The target is the nuclear export protein of influenza B virus.

Target sequence: MADNMTTTQIEWRMKKMAIGSSTHSSSVLMKDIQSQFEQLKLRWESYPNLVKSTDYHQKRETIRLATEELYLLSKRIDDSILFHKTVIANSSIIADMIVSLSLLETLYEMKDVVEVYSRQCL

Starting antibody Fv, with heavy (H:) and light (L:) chains each numbered sequentially: VH: QVQLVQSGAEVKKPGASVKVSCKGSGYTFTDYYMHWVRQAPGQRLEWIGEINPKKGETRYNQKFKGRVTLTVDISASTAYMELSSLRSEDTAVYYCARESRYGFALDIWGQGTLVTVSS VL: DVVMTQSPLSLPVTPGEPASISCRSSQSLLNVFGRVLLNWYLQKPGQSPQLLIYGASNRFSGVPDRFSGSGSGTDFTLKISRVEAEDVGVYYCMQTILGPYTFGQGTKVEIK

Backbone model:
Amino acid sequence: MADNMTTTQIEWRMKKMAIGSSTHSSSVLMKDIQSQFEQLKLRWESYPNLVKSTDYHQKRETIRLATEELYLLSKRIDDSILFHKTVIANSSIIADMIVSLSLLETLYEMKDVVEVYSRQCL
Amino acid sequence: QVQLVQSGAEVKKPGASVKVSCKGSGYTFTDYYMHWVRQAPGQRLEWIGEINPKKGETRYNQKFKGRVTLTVDISASTAYMELSSLRSEDTAVYYCARESRYGFALDIWGQGTLVTVSS
Amino acid sequence: DVVMTQSPLSLPVTPGEPASISCRSSQSLLNVFGRVLLNWYLQKPGQSPQLLIYGASNRFSGVPDRFSGSGSGTDFTLKISRVEAEDVGVYYCMQTILGPYTFGQGTKVEIK
């Protein structure tokens, strides 16, 4: 079995995340992720035209940016999903669970879109 | 014939700077990204950064950010790498390498420039 | 950073026999455009690296057909069907899917 994060490592990571207000910190992080997602959507609408460009440098940068932005945003979304699943599994505070469930809904919506983009061939 | 010719070996003291040149010939210099890669003795190859020679835009390995500057002189078909605040661990062979149009591969490499940093 | 791990690190070979070098990445090298961003280089003794394979499986111009590359995702292999004396040196895989671009540790191929 591959050695991944242990229960103790998860608990310690959760404590570090909760040291500040976890609800407030989660909302700020979510705004950053949503902003990143909206910027990707805007650039993604223009990528098909830019990839058809005869300007090699523009094409090369479009491919690089699409590859790196999608990978990094996908990772941030997945990390945030894991975090909120952990809050729900371990919290005894109903308000925190409700906030995390709401944030999970938004994260999964973004994840669905990012996964569609990742399967496109240009 | 496409080739990249680099400046000669350098010996530097800690704290100094070095500027390595890389002259391209046999191709249109501004059509291909230029990369810099180094290899310390007995170590793997390590990517330093890249420059778009047409626009001068750069990306750096964060390990070197703040100490490395990549530039080009288009009229001379020459790329430059300057590394400042040298340390003994910067002793390495420094390569320039041209990016091909295939898979971001480095298809033409310079001969390498040995930079030795010793007190 | 994407970690590239090569195996073996040292590969003594007998001329005329096959050789196989493995490269594993810490994450997929398949980009959103369906391209695999994995390249192979050979650094002969005292020389600069030279490109052998790009896109995991495409031989660069002038590279003998005894060299072949395969793999997708995270597991890649470079094969030499019949090793010749001129094939000695250190072989490196390189990923270009995410900056900083990174190389494997190298596989030193030498005649035993």

All structures and binding outcomes here are computational predictions, not assay measurements.

What does H:R101I do, trading a charged arginine in CDR-H3 for a hydrophobic isoleucine?

Result: Predicted binding stays as poor as at the start. Neither design settles into a credible position on the target, so there are no contacts to compare. The starting design is retained.

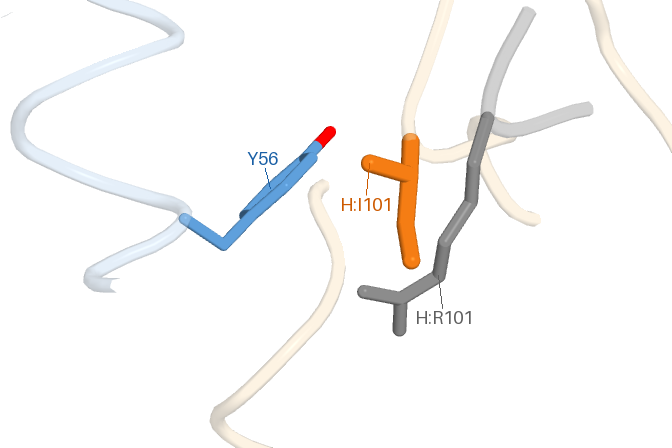
H:R101I near target Y56, with the old side chain in gray, the new one in orange and the target in blue. Here and below, any dashes link polar atoms that lie close in one sampled model; the text counts only contacts that most of the models share.

What happens when H:E50W puts a large aromatic ring in place of an acid in CDR-H2?

Result: The modelled interaction is no stronger. The antibody still cannot be placed reliably, which leaves little to learn about this side chain, and the substitution is dropped.

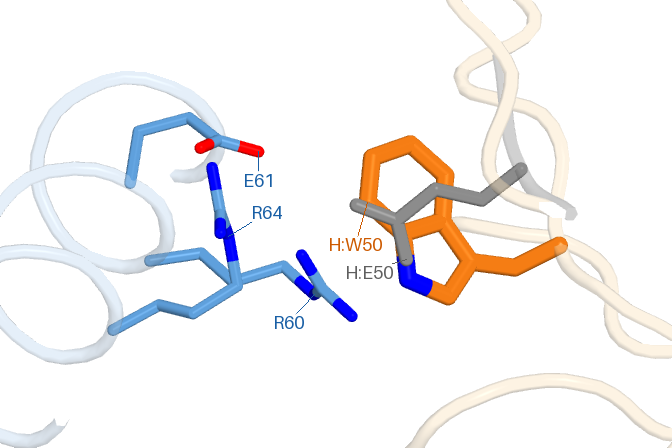
H:E50W with target R60, E61 and R64.

How does the design respond to L:N31E, which adds a negative charge to CDR-L1?

Result: The substitution is expected to enhance affinity. A defined complex emerges, with L:E31 resting against target T67. The longer side chain may help seat the loop on this helix, although no salt bridge points to a role for the charge itself. This becomes the best design so far.

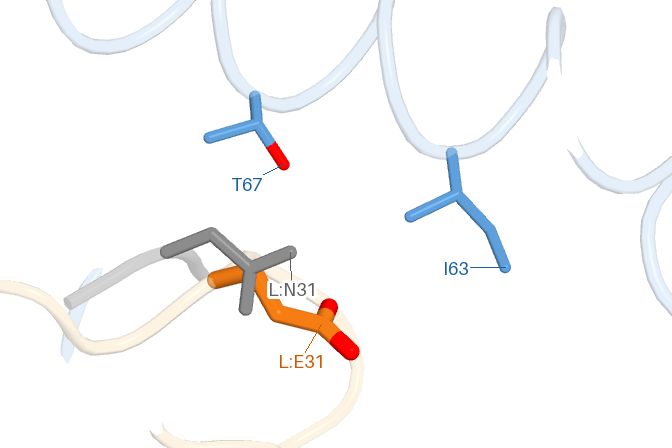
L:N31E with target I63 and T67.

What follows from H:F104D, which turns a CDR-H3 phenylalanine into a small acid?

Result: Predicted affinity is about the same. H:F104 lies against target R60 and I63, whereas the aspartate finds no lasting partner. Elsewhere, H:Y33 gains packing with target E61, H:N52 with target H57, and H:E57 forms a hydrogen bond to target T8. These gains may offset the missing ring. The substitution is not kept.

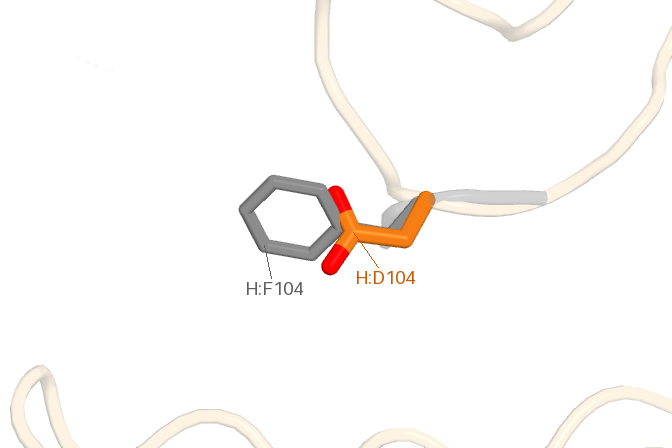
H:F104D, with the old binder overlaid on the new pose and no target residue near enough to draw.

Does side-chain branching matter in CDR-L3, where L:L98I swaps leucine for its isomer?

Result: The modelled interaction hardly changes. Isoleucine keeps the contact with target E68 and also reaches target Y71. L:Q27 meets Y71 as L:I97 leaves it, while H:Y33 and H:Q62 gain packing with target E61 and M17, respectively. The rearrangement brings no clear benefit, so L:L98 stays.

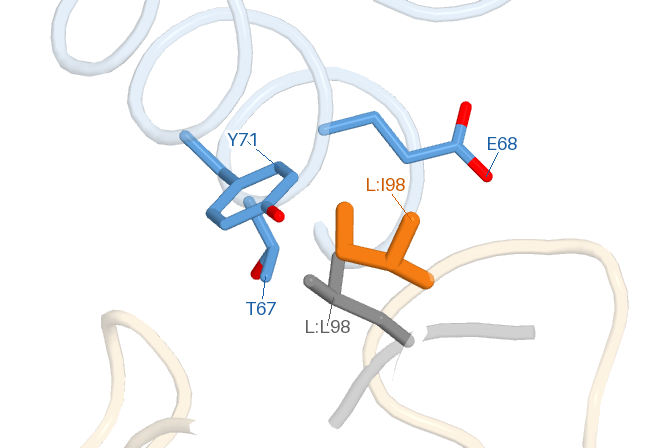
L:L98I with target T67, E68 and Y71.

What comes of adding two aromatics together, H:K54Y in CDR-H2 and L:L98W in CDR-L3?

Result: The pair is expected to reduce affinity. Beforehand, H:K54 touches target H57 and L:L98 touches target E68; afterwards, the complex has no dependable arrangement. The rings may be too bulky for these sites, but this step cannot show which substitution is responsible. Neither is carried forward.

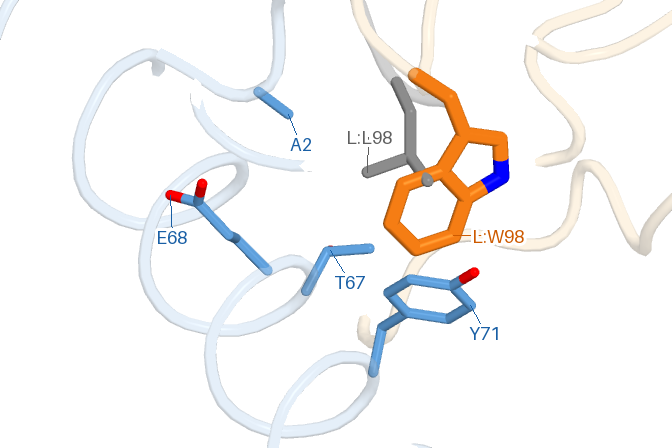
L:L98W with target A2, T67, E68 and Y71.

With L:E31 in place, how does H:R101W in CDR-H3 fare?

Result: The modelled interaction gets weaker. H:R101 lies against target Y56, and with tryptophan the antibody's placement becomes uncertain. A flexible, charged side chain may suit this tyrosine better than a rigid ring does. The earlier isoleucine adds little evidence, since that design had no defined complex to lose. Arginine stays.

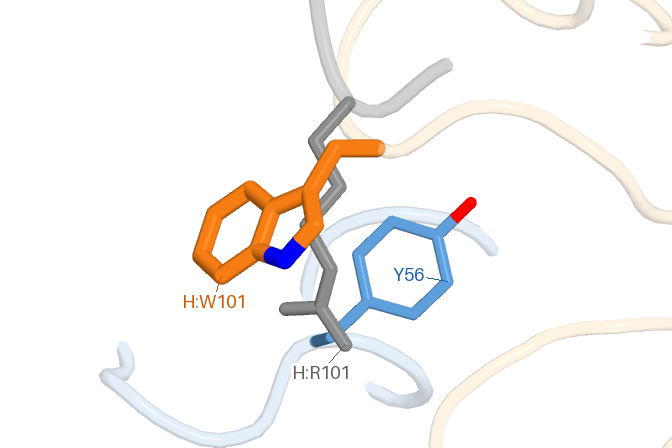
H:R101W with target Y56.

What is the effect of L:T96D, which brings an acid into CDR-L3?

Result: Expected affinity is essentially unchanged. Both residues hydrogen-bond to target R64 through the backbone, which may explain why the side chain matters little. H:E99 gains a salt bridge to R64, while packing on target Y71 passes from L:I97 to L:Q27, and on target L122 from L:F33 to L:L30. The substitution is set aside.

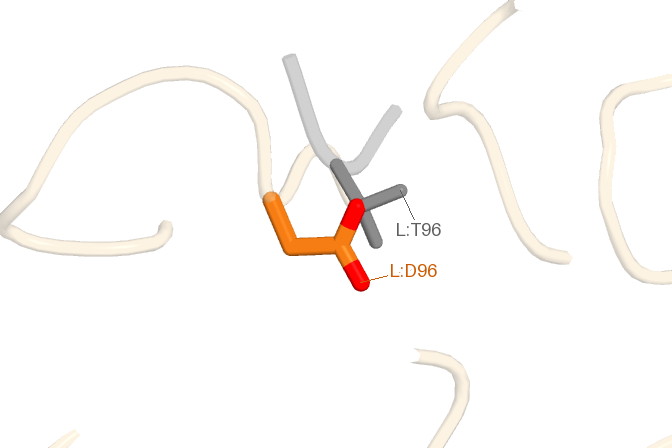
L:T96D, with no target residue near enough to draw.

What if H:E99D keeps the charge of this CDR-H3 residue but shortens it by one carbon?

Result: The modelled interaction probably gets weaker. Aspartate preserves the hydrogen bond to target Y56 and the salt bridge to target R60, and packs against both. H:Y33 and H:N52 also gain packing, but H:R101 loses its hold on Y56. The contacts do not clearly explain the likely decline, and H:E99 is retained.

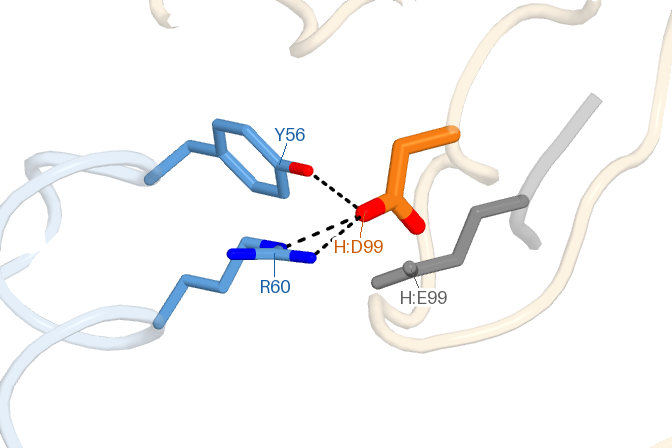
H:E99D with target Y56 and R60.

How does moving bulk within CDR-H1 play out, with H:Y33S and H:H35W together?

Result: Predicted affinity stays roughly level. H:Y33 packs against target H57 and R60 and hydrogen-bonds to target E61, while serine only grazes H57. H:W35, like the histidine before it, hardly reaches R60. New packing of H:N52 on H57 and H:E99 on R60 may compensate, and L:Q27 again replaces L:I97 at target Y71. The pair is not adopted.

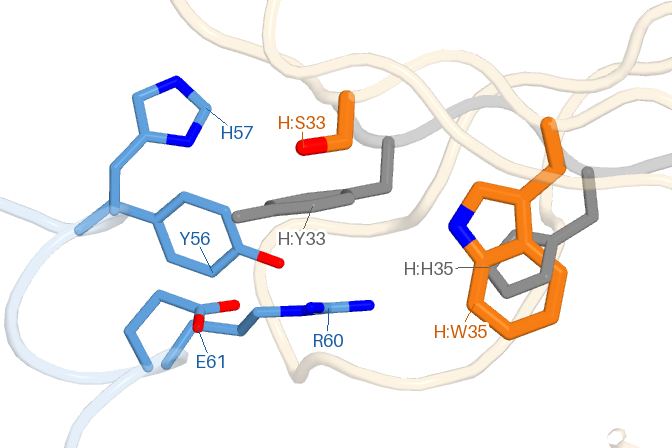
H:Y33S and H:H35W with target Y56, H57, R60 and E61.

What does L:L30V do, placing a shorter, beta-branched side chain in CDR-L1?

Result: It is expected to reduce affinity, though with some doubt. Leucine and valine make the same backbone hydrogen bond to target Y71, so the contacts leave the difference unexplained. Leucine stays.

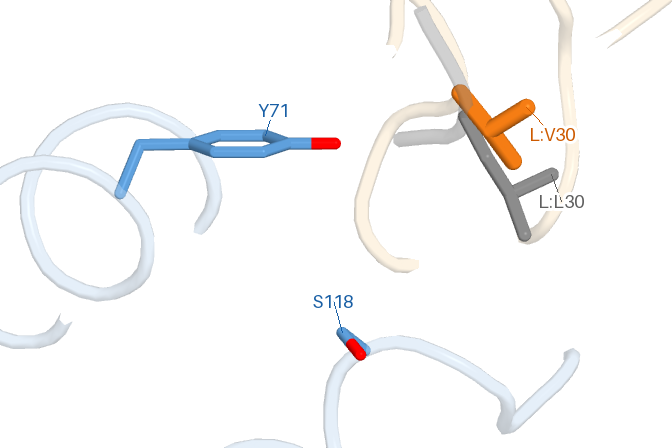
L:L30V with target Y71 and S118.

And what about a polar side chain at the same position, L:L30Q?

Result: The modelled interaction is about as strong as that of the best design so far. The backbone bond to target Y71 disappears, and L:Q27 takes over from L:I97 against that ring. Since glutamine is tolerated and valine probably is not, shape may count for more here than hydrophobicity. The substitution is not kept.

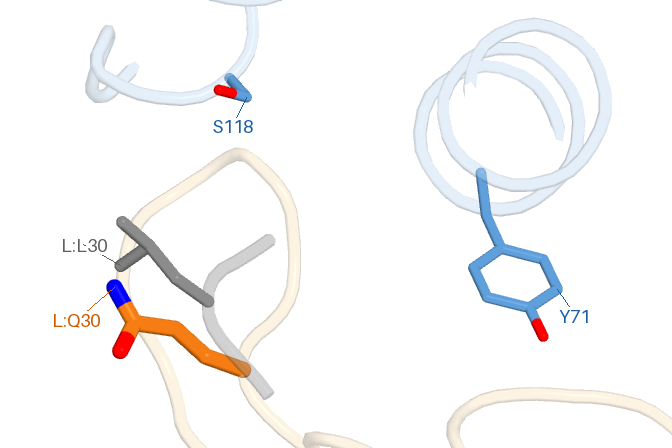
L:L30Q with target Y71 and S118.

What happens when H:N52F replaces a small amide in CDR-H2 with an aromatic ring?

Result: The substitution is expected to enhance affinity greatly. Asparagine only brushes target H57, whereas phenylalanine packs against it. The histidine also gains hydrogen bonds from H:Y33 and H:E57, while losing one to the backbone of H:T30. A broad, flat side chain plausibly fills the space beside the imidazole and helps orient it toward these partners. H:N52F joins L:N31E in the best design so far.

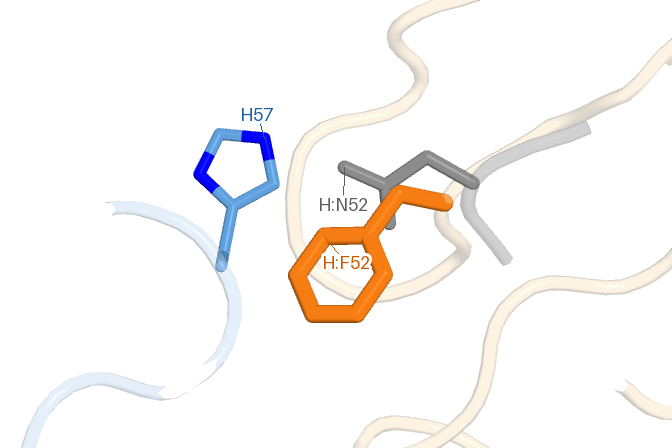
H:N52F with target H57.

How do H:F104P in CDR-H3 and L:E31D in CDR-L1 act together?

Result: The modelled interaction gets slightly stronger. H:F104, which in this complex lies against target R60 and R64, gives way to a proline with no persistent contact, and H:S100 loses a backbone hydrogen bond to target Y56. L:D31 touches target T67 as the glutamate did. These contacts do not account for the gain. Proline may stiffen its loop, but neither substitution can be credited alone. Both are carried forward.

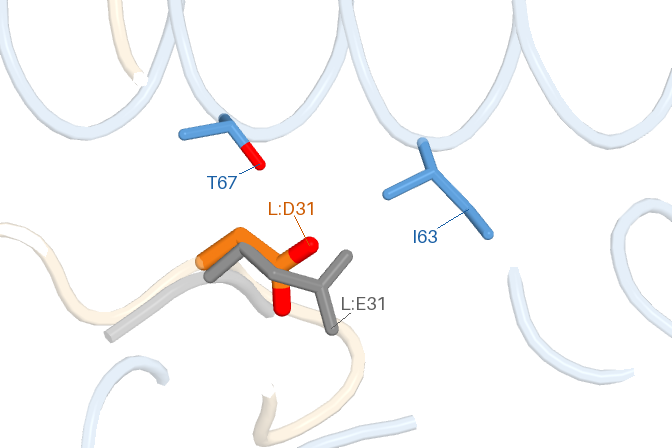
L:E31D with target I63 and T67.

What does L:F33L change, removing a ring from CDR-L1 while staying hydrophobic?

Result: Little changes in predicted affinity. Phenylalanine contacts target V51, K59, I63 and L122, and leucine retains only V51 and I63. H:E99 also loses its hydrogen bond to target Y56. Covering the nonpolar surface of V51 and I63 may be enough at this position. With no gain, L:F33 remains.

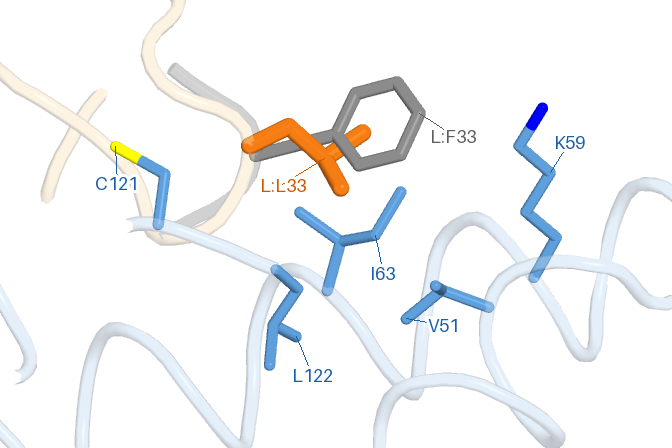
L:F33L with target V51, K59, I63, C121 and L122.

What follows when L:V32G removes the neighbouring side chain altogether?

Result: The modelled interaction holds about steady. Valine nestles among target W44, I63, A66, T67, L70 and L122, with backbone hydrogen bonds to T67 and L122. Glycine gives up the packing but keeps the backbone bond to L122 and adds one to target S118. L:D31 trades packing on T67 for a backbone bond, L:F33 exchanges target K59 for W44, and L:Q27 reaches target Y71. The loop seems able to adjust and make up for the loss. The design keeps L:V32.

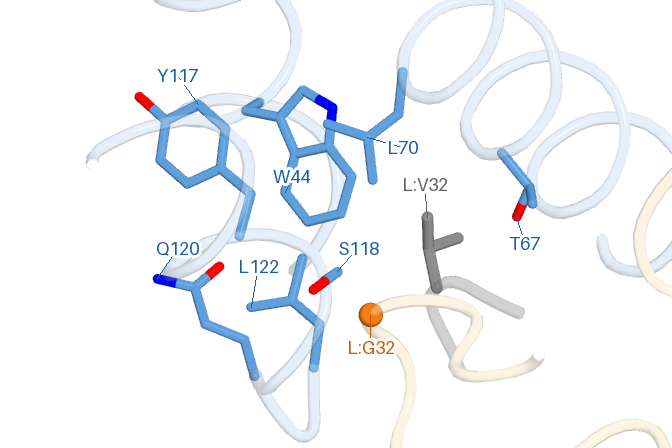
L:V32G with target W44, T67, L70, S118 and L122 among the residues drawn.

What is the combined effect of H:F52L and H:R59Y, both in CDR-H2?

Result: The pair is expected to reduce affinity sharply. H:F52 rests on target Y56 and H57, while leucine keeps no stable contact. H:R59 lies against target R64, but the tyrosine meets Y56 and H57 instead, as the antibody binds in a different orientation. Either substitution could be behind the shift, and both are discarded.

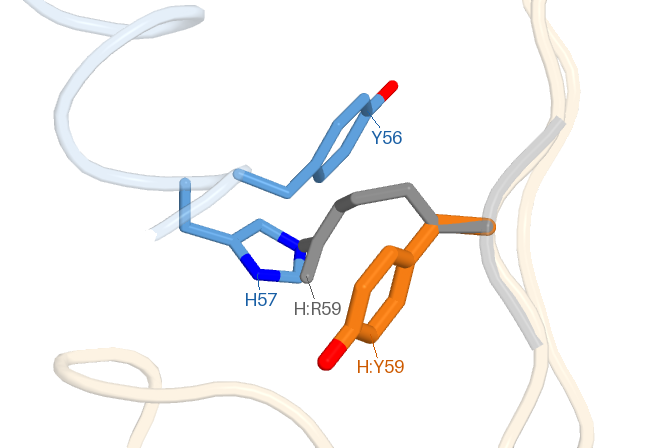
H:R59Y with target Y56 and H57, the old binder overlaid on the new pose.

What does reversing the charge at that position do, with H:R59E alone?

Result: The modelled interaction gets much weaker. H:R59 sits near the positive charges of target R60 and R64, so an acid might look like a natural partner. Instead, the antibody changes position and the glutamate lies against target Y56, with no salt bridge to either arginine. Both designs lacking H:R59 shift, which suggests that it helps maintain the binding arrangement, perhaps through its packing on R64. The substitution is dropped.

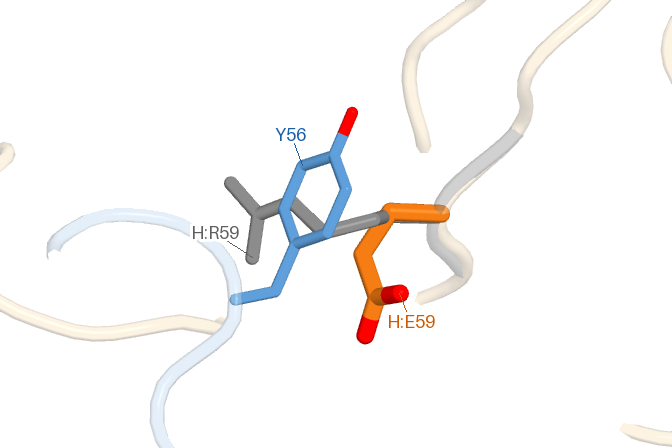
H:R59E with target Y56, the old binder overlaid on the new pose.

The best design overall carries H:N52F, H:F104P and L:N31D, the last reached by way of glutamate. It is predicted to bind far more strongly than the starting antibody, with moderate confidence in the modelled interface.

Final sequence: VH: QVQLVQSGAEVKKPGASVKVSCKGSGYTFTDYYMHWVRQAPGQRLEWIGEIFPKKGETRYNQKFKGRVTLTVDISASTAYMELSSLRSEDTAVYYCARESRYGPALDIWGQGTLVTVSS VL: DVVMTQSPLSLPVTPGEPASISCRSSQSLLDVFGRVLLNWYLQKPGQSPQLLIYGASNRFSGVPDRFSGSGSGTDFTLKISRVEAEDVGVYYCMQTILGPYTFGQGTKVEIK

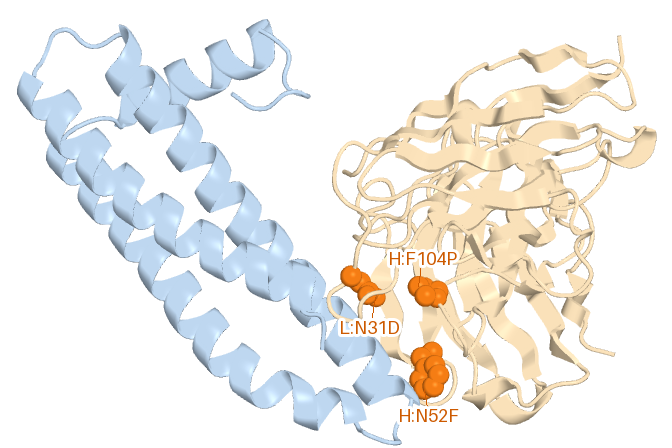
The whole final complex, with the target in pale blue, the binder in pale orange and the side chains that differ from the start as orange spheres.

Against this target, the predictions favor a heavy chain that meets target Y56, H57 and R60 with aromatic and acidic side chains. The clearest preference is for phenylalanine at H:52, against H57. H:E50 and H:E99 form salt bridges with R60, and glutamate is probably preferable to aspartate at H:99. Arginine is favored at H:101, beside Y56, and at H:59, beside target R64, despite the like charges. H:Y33 and H:E57 supply hydrogen bonds, although the tyrosine can give way to serine when H:W35 accompanies it.

In the light chain, the predictions favor an acidic residue at L:31 against target T67. L:V32 and L:F33 cover the hydrophobic patch around target I63 and L122, and each tolerates a smaller replacement. L:S28, the backbone of L:L30 and L:I97 engage target Y71, while leucine or isoleucine at L:98 lies against target E68. H:104, a proline in the final design, appears to need no target contact.

The changes to avoid, by these predictions, are glutamate at H:59, tryptophan at H:101, the pairing of H:F52L with H:R59Y, the pairing of H:K54Y with L:L98W, and probably valine at L:30.